# Designing a nanobody against a tail assembly chaperone

Target, a tail assembly chaperone or one domain of it: MAAKNDDLRVGYDIVFADGATRKIKPLTIRQLRSFMKVMDKMQDLDTEDTTQSMSDEDIDNMVEAAAIALSKVDKELSEDSDALEDALDLRCFGALMAASMGNDPNLDQ

Starting nanobody, numbered sequentially along the chain: QVQLVESGGGLVQPGRSLRLSCAASGYILVLVDVAWYRQAPGKQRELVASISMYGSIDYADSVKGRFTISRDNGKNTVYLQMNSLKPEDTAVYYCNVKRRDYWGQGTQVTVSS

Computed backbone of the complex, before any changes:
Amino acid sequence: MAAKNDDLRVGYDIVFADGATRKIKPLTIRQLRSFMKVMDKMQDLDTEDTTQSMSDEDIDNMVEAAAIALSKVDKELSEDSDALEDALDLRCFGALMAASMGNDPNLDQ
Amino acid sequence: QVQLVESGGGLVQPGRSLRLSCAASGYILVLVDVAWYRQAPGKQRELVASISMYGSIDYADSVKGRFTISRDNGKNTVYLQMNSLKPEDTAVYYCNVKRRDYWGQGTQVTVSS
Repeated sequence: MAAKNDDLRVGYDIVFADGATRKIKPLTIRQLRSFMKVMDKMQDLDTEDTTQSMSDEDIDNMVEAAAIALSKVDKELSEDSDALEDALDLRCFGALMAASMGNDPNLDQ
Repeated sequence: QVQLVESGGGLVQPGRSLRLSCAASGYILVLVDVAWYRQAPGKQRELVASISMYGSIDYADSVKGRFTISRDNGKNTVYLQMNSLKPEDTAVYYCNVKRRDYWGQGTQVTVSS
């Protein structure tokens, strides 16, 4: 009742590729600044080469962005890039981006 | 080359539903903003719905409450669920990657009795 307009969502539960569920909250402003700086590096993805997969640099940036988003949720994972790479796939990364911005990740994802 | 392929169009009666798909090849949709546009004969192309890489969604007023845009990153596909279709929804529907200005070939939706 009392949480009506106050859908006091502390975050969204996201199932990661390692099978664990983690509750992802909207980023603090400090996290957002760092997160957006990393995501901005991926703005130069070249789509003219249809045979090119994501580069190692693009993957590194995705992992770094996820680490920022997880730093207050799963600090140990956020500090272990190898484990984090095993915990991420494109499905959960998309959900992580949405939840990090305060958006509902369950838009048929 | 990057290809966006729309599908799911067809001829349906008013009040029925269709689900359009926009599948990408040679390109990862999770990192981009995607939009659905439509163009009816003799009219300008208009925005129908958009979904950002961060999950923010926007709809044209004419389709709010009837259409739902969604994204399946596991299938690298964006959808447009179109319910309660009206004759004025008749158009060719296109998906578009906004920052790259990539467009598909379009899929025809015709709503008539």

All structures and binding effects here are computed predictions, not experimental measurements.

## Candidate 1: G26N/M53Y/R99N

Problem: The starting nanobody is the template, the best design so far. How does G26N/M53Y/R99N, one mutation per CDR, compare?

Solution: The predicted effect is negative, and the template stays. Its Gly26 grazes target Thr50, Met53 lies near target Met39, Gln43 and Met97, and Arg99 brushes Gln43. The candidate has no reliable placement, so the cause is unclear.

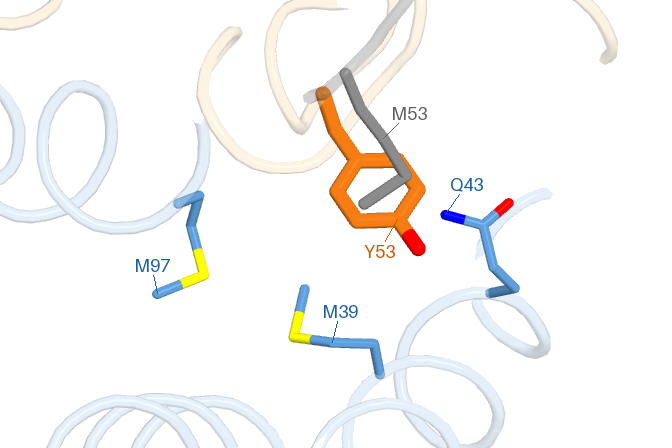
M53Y beside target Met39, Gln43 and Met97, with the old side chain gray, the new one orange and target residues blue. These views use one predicted model apiece and draw its polar contacts as dashes; the text counts only contacts that most of the models share.

## Candidate 2: Y27M/L29I/R100K

Problem: What follows from Y27M/L29I in CDR1 and R100K in CDR3?

Solution: The set is predicted to be helpful and becomes the template. Binder positions 27 and 29 make no lasting contact before or after. Arg100 rests against target Thr47, whereas Lys100, still positively charged, only skims Thr47 and Glu48. These contacts do not explain the gain.

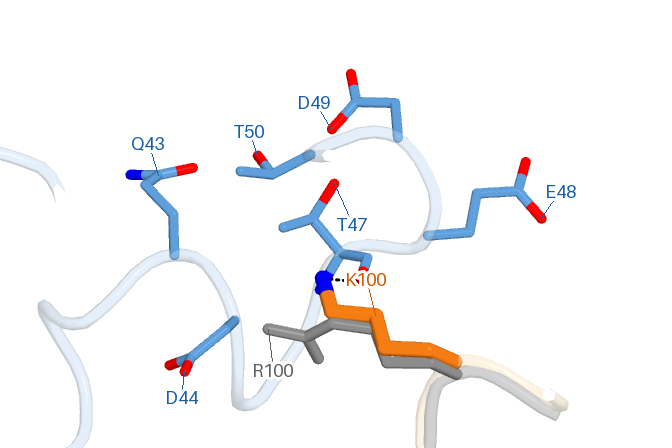
R100K near target Thr47 and Glu48, with the old binder overlaid on the new pose.

## Candidate 3: Y54V/R99W/K100S

Problem: How does Y54V in CDR2 fare with R99W/K100S in CDR3?

Solution: The predicted effect is strongly negative, so the template stands. Its Tyr54 nestles against the target's helical Met39, Met97 and Met101 and makes a backbone hydrogen bond to Asn103. Arg99 forms a salt bridge with target Asp46. The candidate cannot be placed reliably, perhaps because valine covers less nonpolar surface and tryptophan lacks the charge.

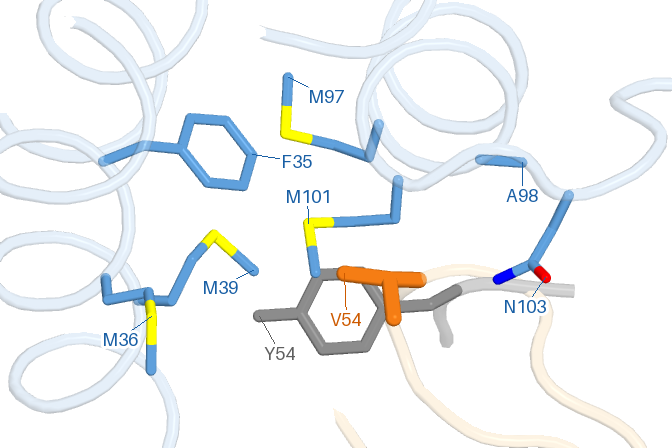
Y54V with target Met39, Met97, Met101 and Asn103.

## Candidate 4: M53F/Y54N/K100E

Problem: What happens with M53F/Y54N in CDR2 and K100E in CDR3?

Solution: This is predicted to be very harmful, and the template is kept. No dependable pose emerges. Binder Met53 and Tyr54 both lean on target Met97 in the template, and a small, polar asparagine probably suits that greasy surface poorly, though the other mutations may contribute.

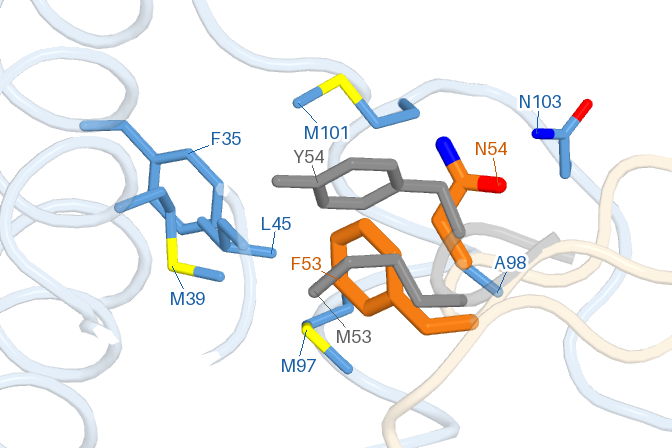
Y54N/M53F near target Met39, Met97 and Met101, with the variant overlaid on the earlier pose.

## Candidate 5: I28P/Y54F/K100E

Problem: What does I28P/Y54F/K100E, spanning all three CDRs, do?

Solution: Its predicted effect is negative, leaving the template in place. Binder Phe54 keeps tyrosine's methionine contacts and backbone bond and adds target Met36, while Glu100 hydrogen-bonds to target Gln52. However, Pro28 retains only target Met54 where Ile28 also reached Leu90, and binder Leu31 loses Met97. Those nonpolar losses may outweigh the gains.

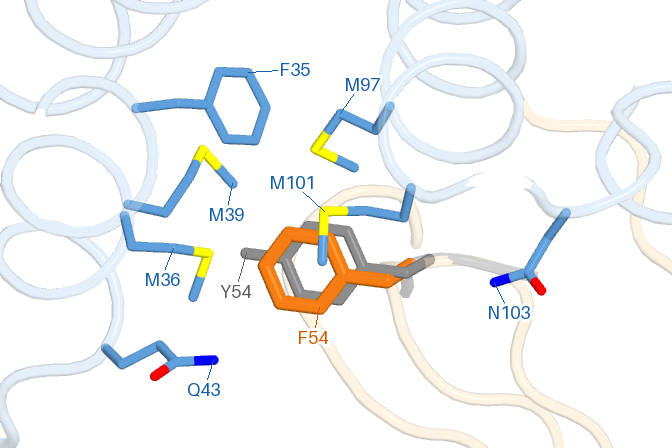
Y54F with target Met36, Met39, Met97 and Met101.

## Candidate 6: G26N/Y54L/S56H

Problem: How does G26N in CDR1 combine with Y54L/S56H in CDR2?

Solution: The combination is predicted to be very harmful and is dropped. Binder Gly26 and Ser56 only graze target Gln52 and Asn103, respectively, making Tyr54 the likeliest loss. Leucine is nonpolar but lacks a broad ring. With the candidate's placement uncertain, this remains an inference.

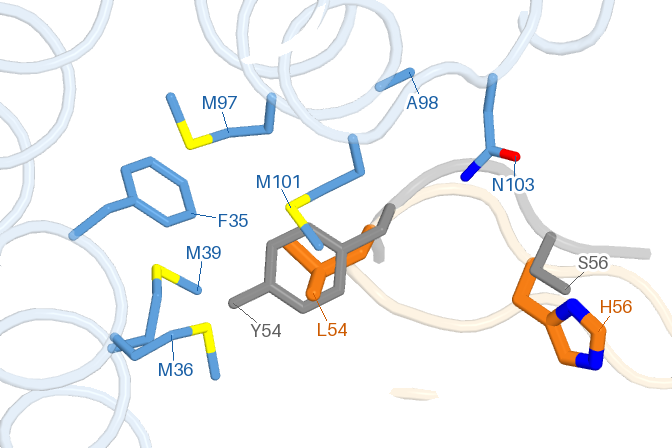
Y54L/S56H near target Met39, Met97, Met101 and Asn103.

## Candidate 7: Y54W/S56G

Problem: What comes of Y54W/S56G, both in CDR2?

Solution: A large negative effect is predicted, and the template stays. No convincing pose is found. Tryptophan's double ring may fit poorly among the target methionines that accommodate binder Tyr54, or Gly56 may loosen the loop.

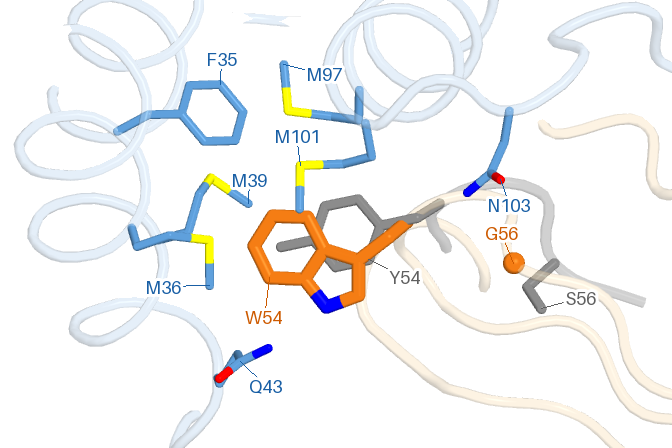
Y54W/S56G near target Met39, Met97, Met101 and Asn103.

## Candidate 8: I51V/Y102N

Problem: Do I51V in CDR2 and Y102N in CDR3 matter?

Solution: The pair is predicted to be harmless but no better, so it is not adopted. Neither original residue holds a stable contact, which may explain the tolerance. Binder Val51 now brushes target Leu107, Val2 gains target Thr50, and Leu31 loses target Met97.

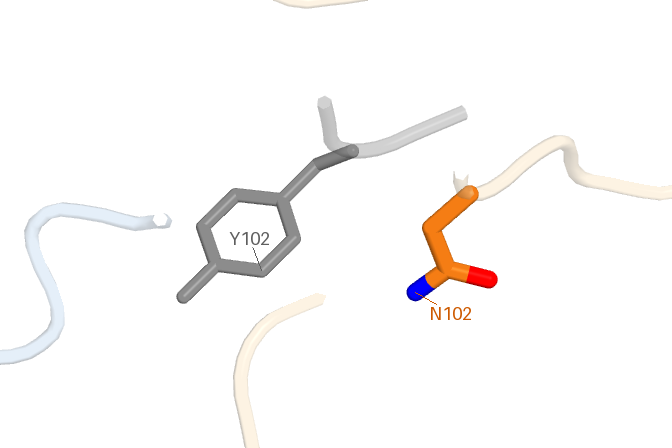
Y102N, with the old binder overlaid on the new pose and no target residue close enough to draw.

## Candidate 9: I28M/G55Y

Problem: How do I28M in CDR1 and G55Y in CDR2 perform?

Solution: The predicted effect is positive, and this becomes the template. Binder Gly55 only skimmed the target, but Tyr55 lies against helical Gly94 and Ala98 and loop residue Pro105. Such small residues leave room for a ring, plausibly explaining the gain, although G55Y is not tested alone. Binder Met28 keeps target Met54 but loses Leu90, and Leu31 loses Met97.

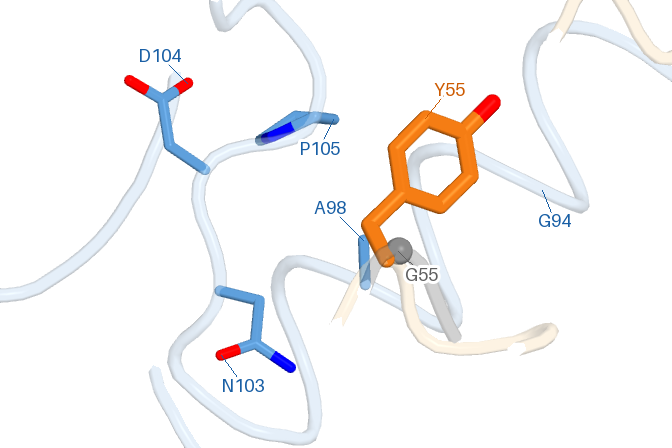
G55Y with target Gly94, Ala98 and Pro105.

## Candidate 10: Y54L/K100L

Problem: What do leucines in CDR2 and CDR3, Y54L/K100L, bring?

Solution: They are predicted to be very harmful, and the template holds. Binder Tyr54 contacts target Phe35, Met39, Met97 and Met101, while Leu54 keeps only Met39 and loses the backbone bond to Asn103. Position 100 stays marginal, so the shrunken contact at 54 is the likelier cause.

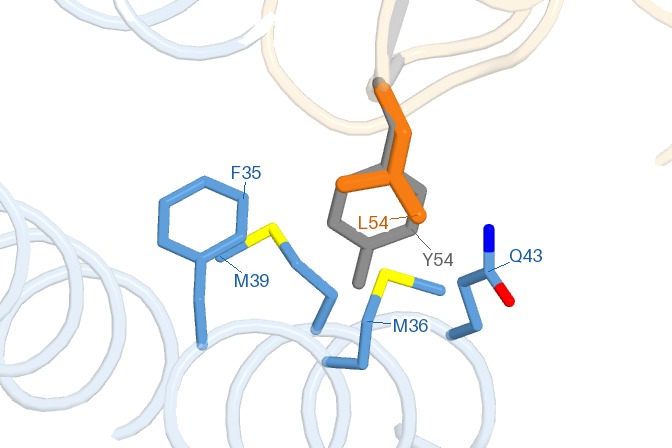
Y54L near target Phe35 and Met39, with the old binder overlaid on the new pose.

## Candidate 11: Y54T/Y55G

Problem: What is the effect of Y54T/Y55G in CDR2?

Solution: The predicted effect is strongly negative, so both tyrosines stay. The candidate finds no trustworthy pose. Threonine and glycine are probably too small to cover the target's methionine cluster and the adjoining Gly94, Ala98 and Pro105.

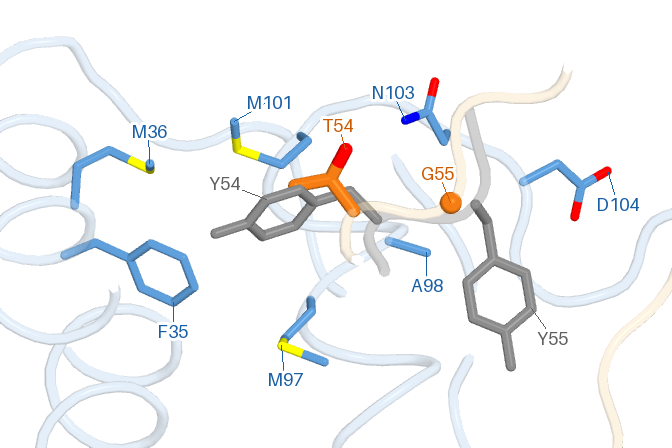
Y54T/Y55G near target Met97, Ala98 and Met101, with the variant overlaid on the earlier pose.

## Candidate 12: S52D/M53L/S56K

Problem: How does CDR2 respond to S52D/M53L/S56K?

Solution: These mutations are predicted to be helpful and form the new template. Binder position 52 still has no lasting contact, and Lys56 grazes target Asn103 as serine did. Leu53 trades methionine's firm contact with target Met97 for light touches on Met39, Gln43, Gly94 and Met97. The contacts leave the improvement unexplained.

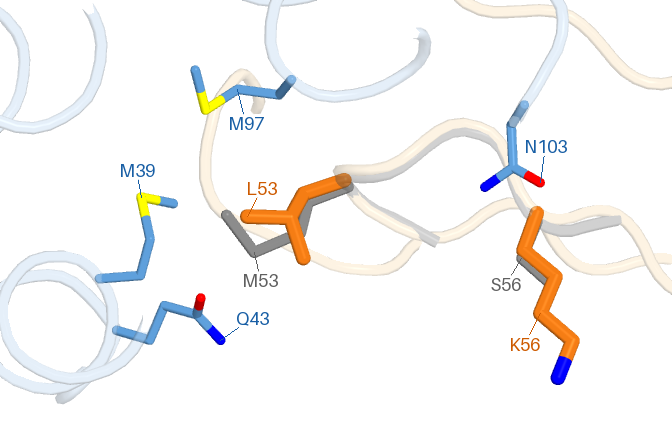
M53L/S56K near target Met39, Gln43, Met97 and Asn103.

## Candidate 13: G26D/L53V/R99P

Problem: Where does G26D/L53V/R99P, touching each CDR, lead?

Solution: The predicted effect is negative, and the template is retained. Binder Arg99 hydrogen-bonds to the backbone of target Gln43, which proline cannot do, having no donor. The shorter Val53 no longer reaches target Met39, and Asp26 remains peripheral. Either lost contact could matter.

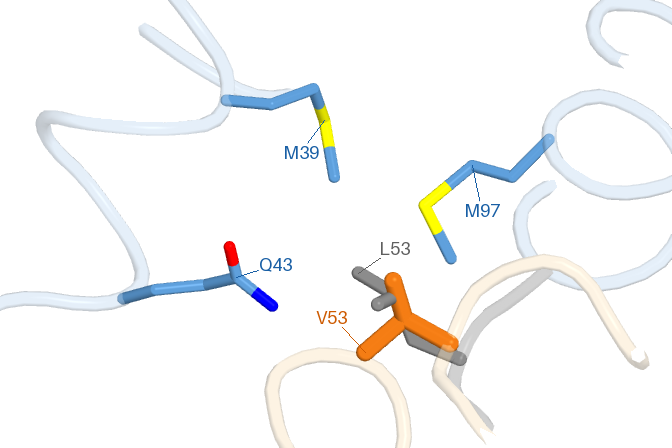
L53V with target Met39, Gln43 and Met97.

## Candidate 14: Y54W/Y55I/R99H

Problem: What happens with Y54W/Y55I in CDR2 and R99H in CDR3?

Solution: The set is predicted to be very harmful and is discarded. It replaces both binder tyrosines on the target's nonpolar patch, plus the arginine bonded to target Gln43. Its pose is unreliable, and the damage cannot be assigned to one mutation.

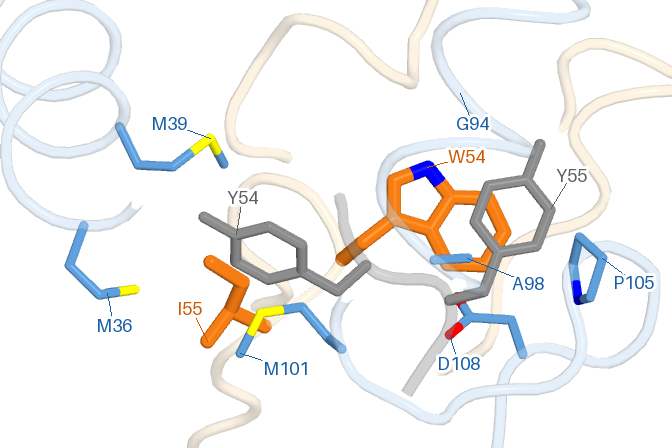
Y54W/Y55I near target Met39, Ala98, Met101 and Pro105.

## Candidate 15: V30Y/V32I

Problem: How does CDR1 take V30Y/V32I?

Solution: The predicted effect is strongly negative, so the template stays. Binder Val30 sits against the target's helical Phe93, while Val32 has no consistent partner. No credible pose results. Tyrosine may crowd Phe93, or Ile32 may disturb the binder's own structure.

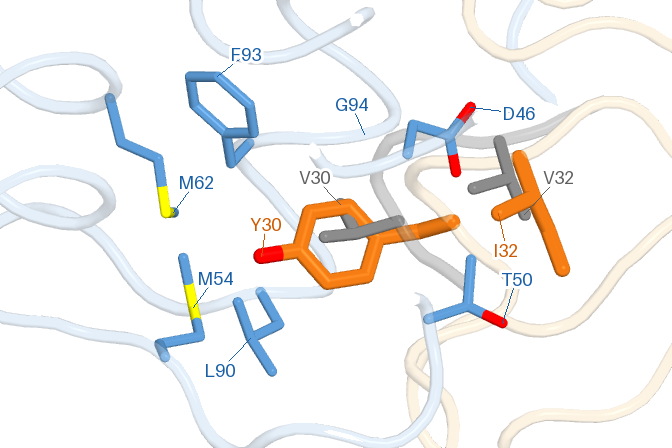
V30Y/V32I near target Met54, Leu90 and Phe93.

## Candidate 16: V32I/K56S/D101K

Problem: What results from V32I/K56S/D101K, one in each CDR?

Solution: It is predicted to be very harmful and is not kept. Binder Lys101 gains a hydrogen bond to the target's Thr47 backbone and a contact with Asp49, while Ile32 and Ser56 touch only lightly. In the framework, Thr68 loses target Asp108 and Asp72 loses its salt bridge with target Arg91. New loop contacts may come at the framework's expense.

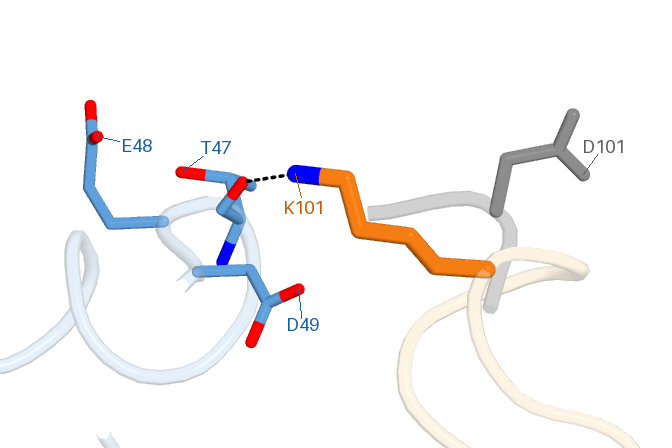
D101K with target Thr47, Glu48 and Asp49.

## Candidate 17: M27Y/I57T

Problem: What do M27Y in CDR1 and I57T in CDR2 change?

Solution: The predicted effect is about neutral, and the template remains. Binder Tyr27 hydrogen-bonds to target Asp46, and Lys100 and Tyr102 bond to the target backbone at Asp49 and Thr50. Thr57 gives up a faint contact with target Gln109, and the Arg91 salt bridge disappears. Gains and losses may cancel.

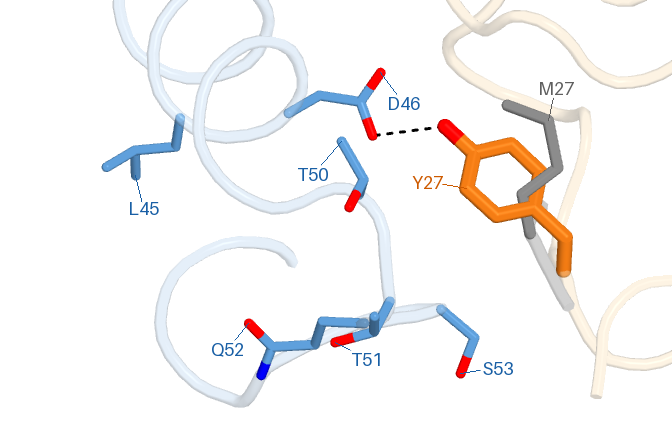
M27Y near target Asp46 and Gln52.

## Candidate 18: L53T/Y55I

Problem: How does L53T/Y55I in CDR2 compare?

Solution: The pair is predicted to be harmful, so the template stands. Binder Thr53 hydrogen-bonds to target Gln43 and meets Met97. Ile55 keeps target Ala98 and Pro105, exchanging Gly94 for Leu107 and Asp108. Despite further new contacts, binder Thr68 and Asp72 lose their partners, suggesting a shifted, less favorable fit.

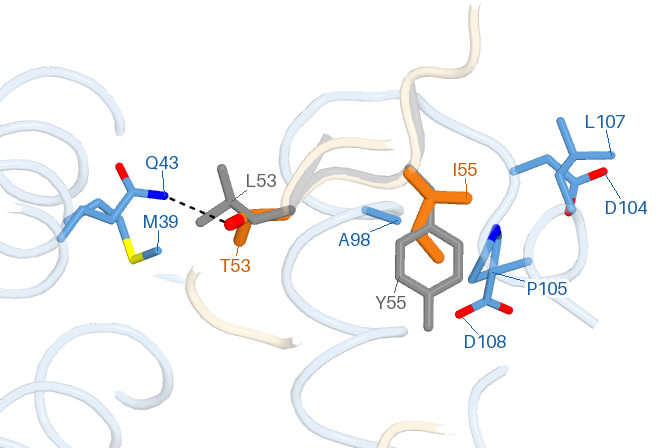
Y55I/L53T near target Gln43, Ala98, Pro105 and Leu107.

## Candidate 19: L53S/Y59E/K100N

Problem: What follows from L53S/Y59E in CDR2 and K100N in CDR3?

Solution: A large negative effect is predicted, and the template is unchanged. Binder Glu59 loses tyrosine's hydrogen bond to the target's Gln109 backbone, and its charge may be unwelcome near Asp108. Ser53 and Asn100 make only light contact. Binder Val30, Thr68 and Asp72 also lose their partners, so the disruption appears widespread.

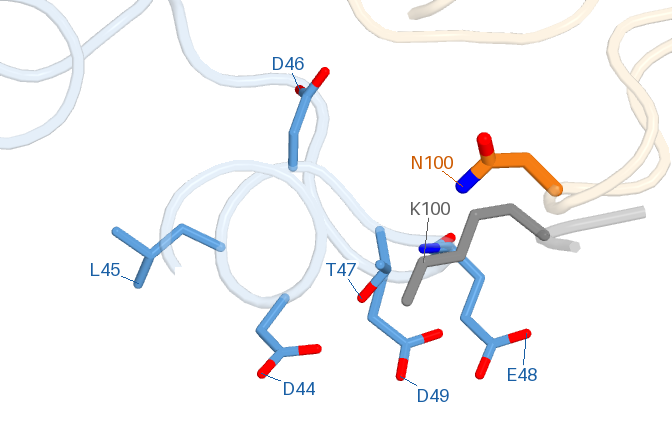
K100N near target Asp46, Thr47 and Glu48.

## What the predictions favor

Candidate 12 is the best design, carrying Y27M/I28M/L29I/S52D/M53L/G55Y/S56K/R100K. It is predicted to be far better than the start, with moderate confidence in its interface.

Final sequence: QVQLVESGGGLVQPGRSLRLSCAASGMMIVLVDVAWYRQAPGKQRELVASIDLYYKIDYADSVKGRFTISRDNGKNTVYLQMNSLKPEDTAVYYCNVKRKDYWGQGTQVTVSS

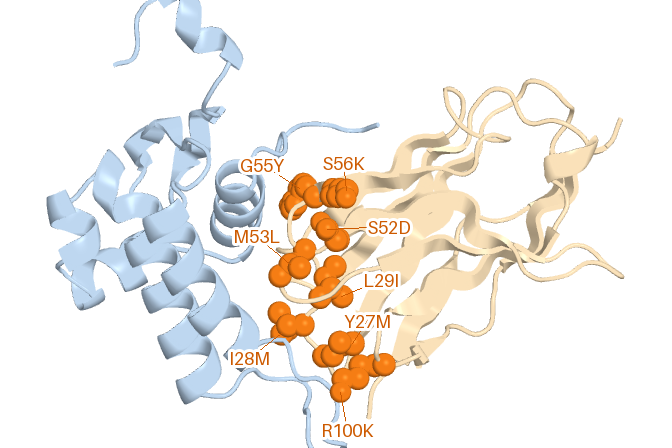
The final complex, with the target pale blue, the binder pale orange and side chains that differ from the start as orange spheres.

The predictions favor two tyrosines in CDR2. Binder Tyr54 covers target Phe35, Met39, Met97 and Met101 and makes a backbone bond to Asn103, while Tyr55 covers Gly94, Ala98 and Pro105. In CDR1, modest nonpolar side chains suit the target: Met28 against Met54 and Leu90, Val30 against Phe93, and Leu31 against Met42.

Around this core, the models favor long hydrogen-bond donors, with binder Arg99 and Tyr59 reaching the target backbone at Gln43 and Gln109. Framework Thr68 and Ile69 meet the target's tail, Asp72 pairs with Arg91, and Asn73 rests on Leu90.

The predictions argue against replacing Tyr54. Every candidate that does so falls behind, the phenylalanine one least, though all carry other mutations. Shrinking Leu53, enlarging Val30 or Val32, and trading framework contacts for extra hydrogen bonds also look unpromising.